What a helical binder needs to hold translation initiation factor IF-3

The target is translation initiation factor IF-3 from Gammaproteobacteria, possibly one domain of it, a protein that helps bacteria begin protein synthesis on the small ribosomal subunit. The binder is a 66-residue minibinder. Everything here is computed: the structures are predicted, and each verdict on binding comes from judging those predicted interfaces, not from an experiment.

Target sequence: MFTTHNNLRQQRQRRRRPPQAPVNKYVKAQTLTVIDDNGEKLGVYSKDDALKIAEEKGLDLLQITFEKEPCVAKILDYGKHKFDQKKKQSAAKKHQKKIEQKEIKMRPNIDTGDINTKLNKIVGFIEKNANVKISVTFRGRELGNTSFGKTLLDSIIKETEDIASVLVEPKFENRTYSALLAPKKVK

Starting binder sequence: HSDDSHSSSFRFFRLRLSLRILIALAKRRLAQAIRNGGSDGEIEKLEKLLESYAEQLERLEKEENQ

Predicted complex (target, then binder):
Amino acid sequence: MFTTHNNLRQQRQRRRRPPQAPVNKYVKAQTLTVIDDNGEKLGVYSKDDALKIAEEKGLDLLQITFEKEPCVAKILDYGKHKFDQKKKQSAAKKHQKKIEQKEIKMRPNIDTGDINTKLNKIVGFIEKNANVKISVTFRGRELGNTSFGKTLLDSIIKETEDIASVLVEPKFENRTYSALLAPKKVK
Amino acid sequence: HSDDSHSSSFRFFRLRLSLRILIALAKRRLAQAIRNGGSDGEIEKLEKLLESYAEQLERLEKEENQ
């Protein structure tokens, strides 16, 4: 098996080959609800019987669910399935890269001139069909009173609701109160 | 062009957005100053600021209806 990643700065990232896919002999469940290659539910079978069914069709047995037996398994061509999954991931990743996302950063004590500038940028990015992450970052003494920053972000969301929808709800993480807005369709 | 339509519609939107946000922030600051025993000068400044923003918003809304 080819190993491509030997890196001295290893952290939480996995460098090992991924775990074996739950296909054929690597299916973990002992009882399975089997769905055939036409999408028809064949019934509940033991692992061994499900494997025989897949083998008779010249196909593979892929376990879909893992939580409670009988687990769902599908009979399919695993090589084709893996290729189709890779194709879907590439298309989704390519689509995500085409969607522009802008970030506008603010302090909770933002002054009038700067707030006008930031708001014009927010509206301008939405008008240009870009997603906008709005971030209010708190520092030092500001952490003792987050109400101004919360009011700022909530007001922006309220006042832009005609042209934008909330894609990621407001949340407070790492001293930052942030939300992600997406443009609404315009006629 | 849809740009022309959006540009006109966004002009009043942007100005209204800014004023309403400034009003909300000033109201929050005023409430905090009162609660924490802020100086009479700071409270009066914030009250005058809110009156100014409210007046500006009223003028803007009249212009939009023209």

How does the starting design sit? Its first helix lies along the target and makes nearly all the contacts. Near the start of that helix, the binder's Phe10 and Phe13 rest on the target's Val123, and Arg14 forms a salt bridge with Glu127. In the middle, Leu17, Ile21 and Leu22 cover a greasy patch that includes Leu119, Ile115 and Ile156, while Ser18 hydrogen-bonds to Asn116 and Arg20 pairs with Glu159. Further along, Leu25 meets Thr151 and Leu152, Arg28 and Arg29 lie against Phe148, and Gln32 hydrogen-bonds to Asn145. From the second helix, only Tyr53 reaches the target, with a hydrogen bond to Thr112.

Assume L25K were introduced into the starting design, the first current lead. Is binding to the target predicted to drop? Yes, it is predicted to drop, and the lead stays as it was. Leu25 rests on the target's Thr151 and Leu152; with Lys25 the model finds no dependable placement for the binder. A likely reason is that a charged side chain is a poor partner for Leu152.

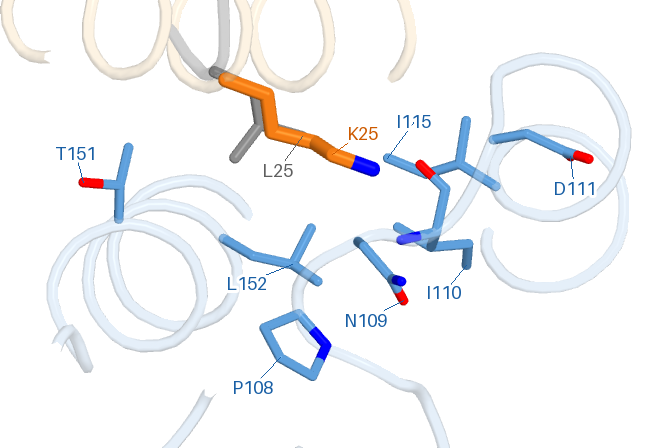
L25K, with the old side chain gray, the new one orange and target residues including Ile115, Thr151 and Leu152 blue, the variant being laid onto the earlier design's pose. Only one of the repeated predictions is pictured each time, with dashes for its possible hydrogen bonds; a bond that most other predictions lack is treated as absent in the text.

I'm planning to introduce Q32L. What happens to binding? It is predicted to stay about level, so the mutation is not carried forward. Gln32 hydrogen-bonds to the target's Asn145 and touches Phe148. Leu32 keeps the Phe148 contact but cannot make a side-chain hydrogen bond. Elsewhere, the binder's Arg28 gains a hydrogen bond to Ser147, which may help offset the loss.

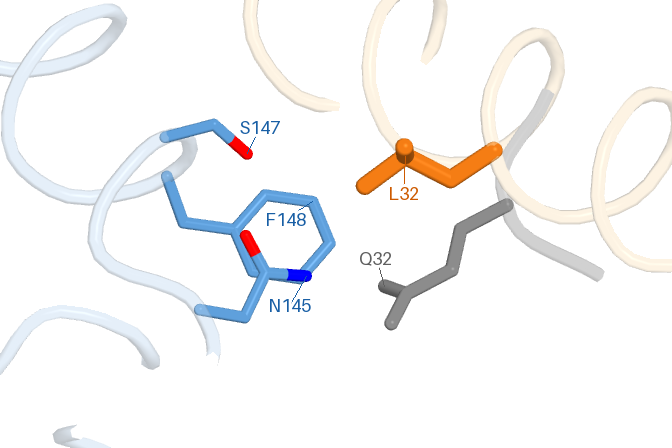
Q32L beside the target's Asn145, Ser147 and Phe148.

What is the expected binding outcome of R29V? Probably diminished binding, and the current lead is kept. Arg29 lies against the target's Phe148, while the design with Val29 has no pose the model trusts. Valine is much shorter and carries no charge, so it probably cannot replace arginine's cover over that ring.

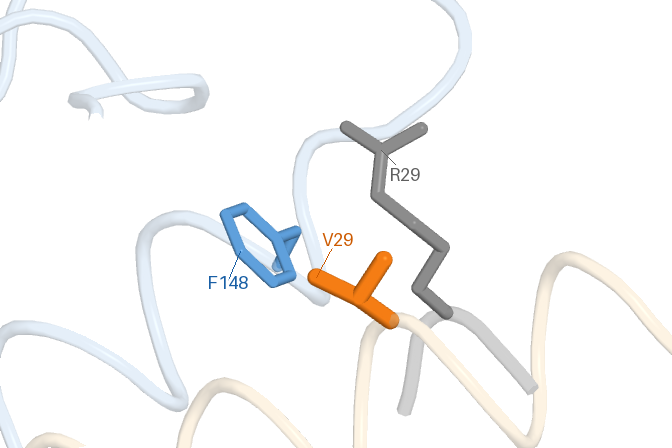
R29V beside the target's Phe148.

Assume L25A were introduced. Is binding to the target predicted to drop? Yes, it is predicted to drop, and the lead does not change. The contacts of Leu25 with the target's Thr151 and Leu152 are no longer reliably modelled once Ala25 takes its place. Alanine is greasy too, but small, so the likely problem is lost contact area.

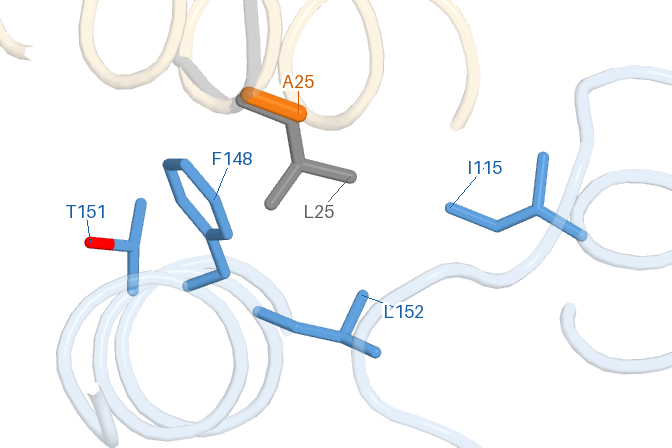
L25A laid onto the earlier design's pose, with the target's Ile115, Phe148, Thr151 and Leu152.

I'm planning to introduce Q32D. What happens to binding? It is predicted to increase, and this design becomes the current lead. Gln32 had its hydrogen bond to the target's Asn145 and its contact with Phe148; Asp32 gives up both and hydrogen-bonds to Ser147 instead. The shorter, charged side chain appears to suit the serine, though one exchanged hydrogen bond is only a partial explanation.

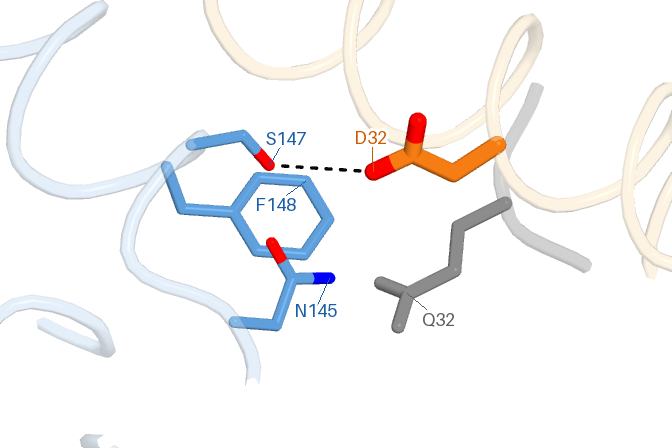
Q32D beside the target's Asn145, Ser147 and Phe148.

What is the expected binding outcome of L17A? Probably unchanged binding, so the lead stays with Leu17. That leucine touches the target's Leu119 and Glu159, and Ala17 keeps only the Glu159 contact. The loss of a greasy contact carries little predicted cost here, perhaps because neighbouring side chains still cover the patch.

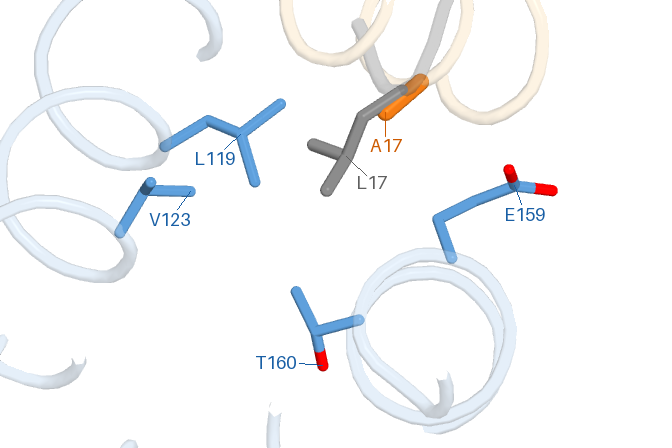
L17A beside the target's Leu119, Val123, Glu159 and Thr160.

Assume A24V and L25P were introduced together. Is binding to the target predicted to drop? Yes, and by a large margin, so the current lead stands. Ala24 only grazes the target's Thr151 and Ser155, whereas Leu25 sits firmly on Thr151 and Leu152. With both changed, neither residue has a reliable position. Proline disrupts helices, which probably matters in the middle of this one, but the pair leaves the share of each mutation unsettled.

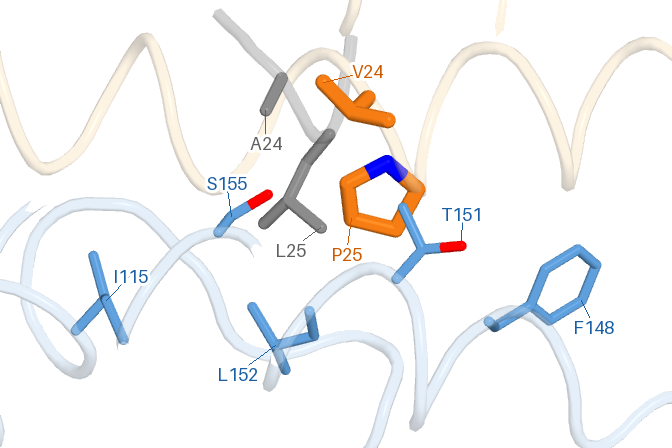
A24V and L25P beside the target's Ile115, Phe148, Thr151, Leu152 and Ser155.

I'm planning to introduce R29Y and D32N together. What happens to binding? It is predicted to decrease sharply, and the lead is retained. Arg29 covers the target's Phe148 and Asp32 hydrogen-bonds to Ser147; neither contact survives in a pose the model stands behind. Both mutations remove a charge, which may be part of the trouble, but their effects cannot be separated.

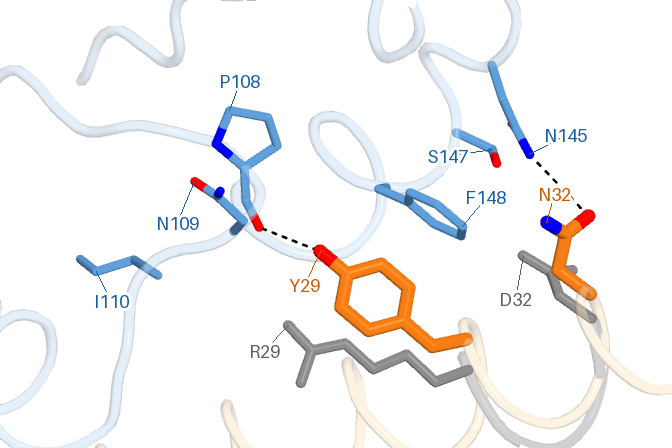
R29Y and D32N beside target residues including Asn145, Ser147 and Phe148.

What is the expected binding outcome of R20S together with R29I? Probably much diminished binding, and the lead does not move. Arg20 forms a salt bridge with the target's Glu159, and Arg29 lies on Phe148. Serine has no charge to offer the glutamate, and isoleucine none at position 29. The model then loses its confident placement, though which mutation weighs more remains open.

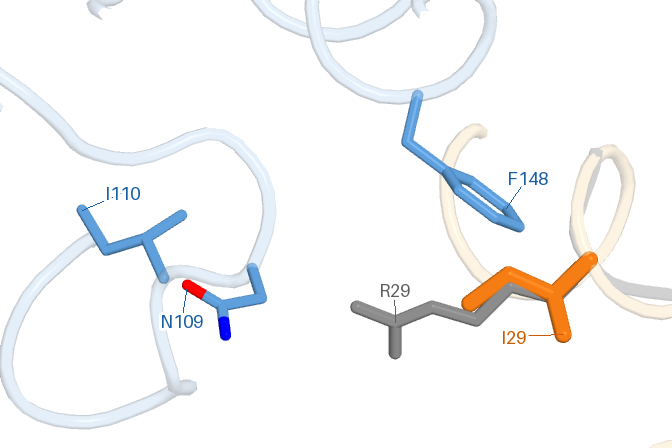
R29I laid onto the earlier design's pose, with the target's Asn109, Ile110 and Phe148.

Assume S18Y were introduced. Is binding to the target predicted to drop? No, it is predicted to rise by a wide margin, and this design becomes the current lead. Ser18 made a single hydrogen bond to the target's Asn116. Tyr18 instead hydrogen-bonds to the backbone of Thr112 and spreads over Thr112, Ile115, Asn116 and Leu119. Leu17 loses its Leu119 contact along the way. The large aromatic ring, which can fill greasy space while its hydroxyl serves a polar neighbour, probably accounts for much of the gain.

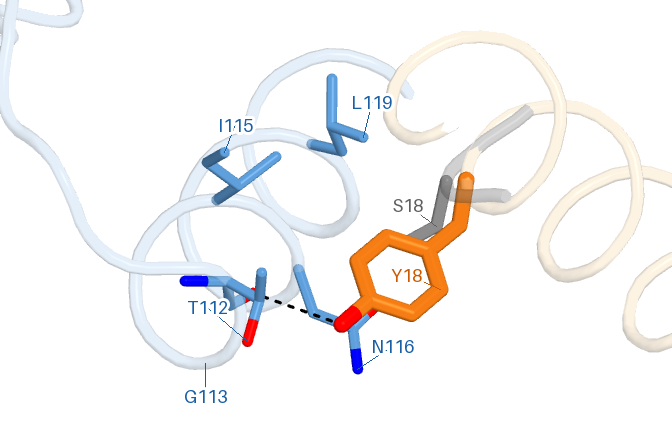
S18Y beside the target's Thr112, Gly113, Ile115, Asn116 and Leu119.

I'm planning to introduce L25Y. What happens to binding? It is predicted to decrease greatly, so the lead keeps Leu25. In this lead the leucine touches the target's Phe148, Thr151 and Leu152, and with Tyr25 no such arrangement is modelled with confidence. Tyrosine is bulkier and more polar, and probably does not fit where leucine does.

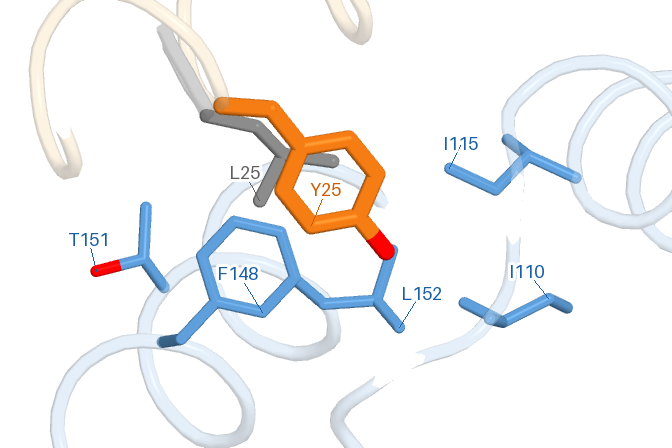
L25Y laid onto the earlier design's pose, with target residues including Ile115, Phe148, Thr151 and Leu152.

What is the expected binding outcome of L17M together with I21A? Probably far weaker binding, and the lead is unchanged. Leu17 touches the target's Glu159 and Thr160; Ile21 covers Leu119, Ser155, Ile156 and Glu159. Neither replacement has a trusted position. Cutting isoleucine down to alanine removes much greasy surface, a plausible cause, but the pair does not isolate it.

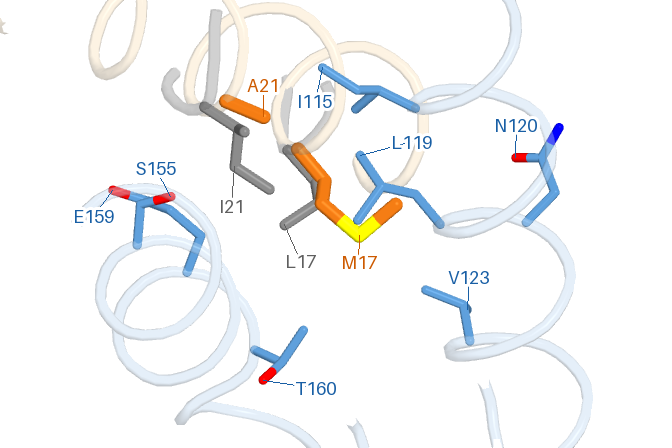
L17M and I21A laid onto the earlier design's pose, with target residues including Leu119, Ser155, Glu159 and Thr160.

Assume F10M and R20K were introduced together. Is binding to the target predicted to drop? No, it is predicted to rise, and the pair enters the current lead. Met10 keeps the contact with the target's Glu127 but gives up Val123. Lys20 still rests on Glu159, though without the salt bridge Arg20 had, and Leu17 regains Leu119. These contacts do not clearly explain the gain, and neither mutation can claim it alone.

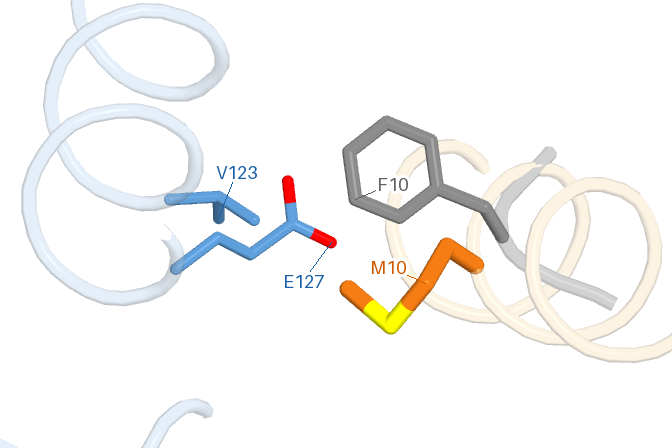
F10M beside the target's Val123 and Glu127.

I'm planning to introduce Y18A. What happens to binding? It is predicted to decrease, and the lead keeps Tyr18. The tyrosine's hydrogen bond to the backbone of Thr112 disappears, and Ala18 only brushes the target's Asn116 and Leu119. Alanine has neither the ring nor the hydroxyl, which probably explains the loss.

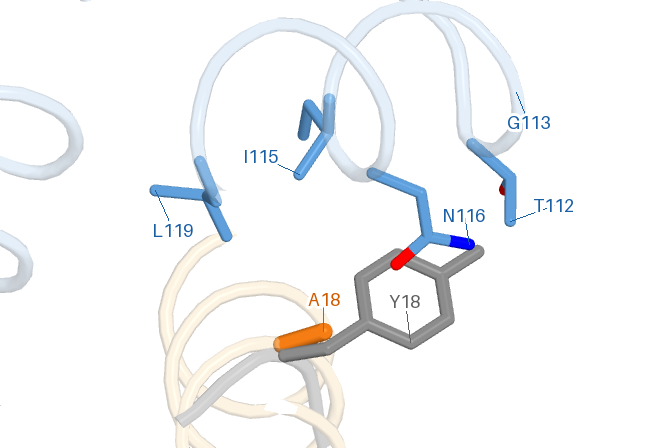
Y18A beside the target's Thr112, Gly113, Ile115, Asn116 and Leu119.

What is the expected binding outcome of H6Y? Probably unchanged binding, so the lead remains. His6 sits at the edge of the interface, with only a faint contact to the target's Glu127, and Tyr6 does no more. The added ring seems to find nothing to cover.

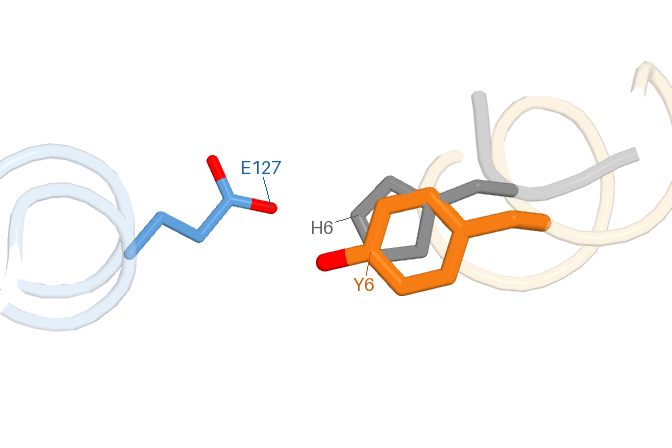
H6Y beside the target's Glu127.

Assume S9R were introduced. Is binding to the target predicted to drop? No, it is predicted to stay level, and the lead is not replaced. Ser9 has no steady contact with the target, and neither does Arg9. A positive charge probably counts for little where it meets no partner.

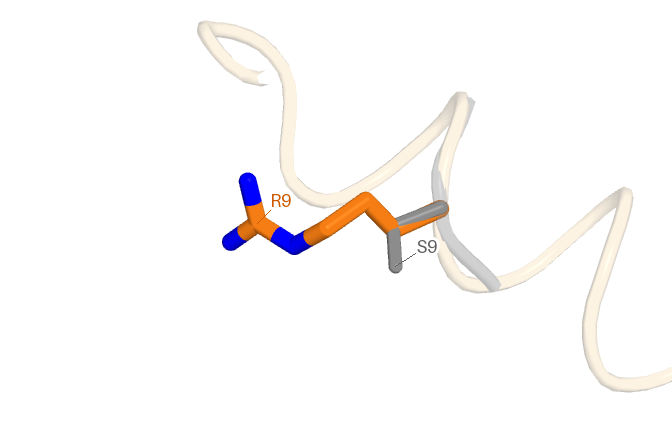
S9R, with no target residue close enough to be drawn.

I'm planning to introduce F13E and I21V together. What happens to binding? It is predicted to decrease heavily, and the lead stays in place. Phe13 rests on the target's Ile163, and Ile21 on Leu119, Ser155, Ile156 and Glu159. Neither Glu13 nor Val21 is placed reliably. Putting a negative charge beside an isoleucine is a likely fault, but the part played by the smaller change at position 21 is unknown.

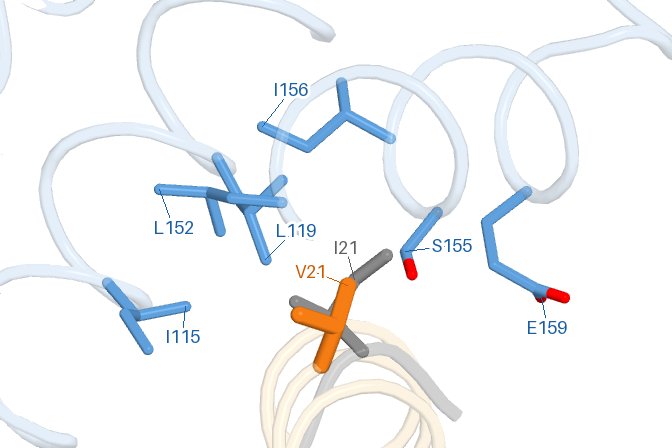
I21V beside target residues including Leu119, Ser155, Ile156 and Glu159.

Which design is the overall best? It is the lead carrying Q32D, S18Y, F10M and R20K, predicted to bind far better than the start.

Final binder sequence: HSDDSHSSSMRFFRLRLYLKILIALAKRRLADAIRNGGSDGEIEKLEKLLESYAEQLERLEKEENQ

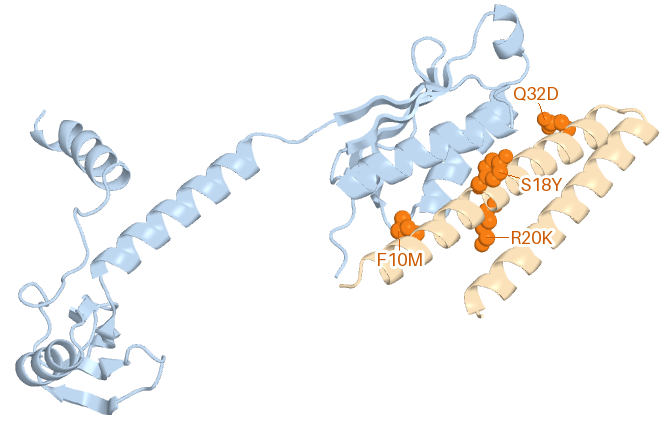
The whole final complex, with the target pale blue, the binder pale orange and the side chains that differ from the start as orange spheres.

What does this target want from a binder? The predictions favor one helix with a greasy face and positive charges around it. Position 18 has the clearest lesson: tyrosine, reaching the target's Thr112, Ile115, Asn116 and Leu119, is favored over both serine and alanine. Position 25 wants leucine against Thr151 and Leu152; lysine, alanine and tyrosine all fare worse there, and proline fails in a pair. Position 29 favors arginine against Phe148: valine alone is worse, and tyrosine and isoleucine fail in pairs.

Other lessons are less certain. Position 32 favors aspartate, near Ser147, over glutamine, while leucine merely matches glutamine and asparagine was tried only in a losing pair. At position 20, facing Glu159, a positive charge looks wise: lysine came in with a winning pair and serine with a losing one. Methionine is acceptable at position 10, at least beside Lys20. Keeping Phe13 and Ile21 is the cautious choice, since changes there appeared only in losing pairs. Position 17 tolerates alanine, and positions 6 and 9 offer little to gain from the mutations tried. Arg14, Leu22 and Arg28 also touch the target but were never changed, so their importance is untested. Above all, the predictions advise against shrinking, charging or kinking the helix where it meets the greasy patch.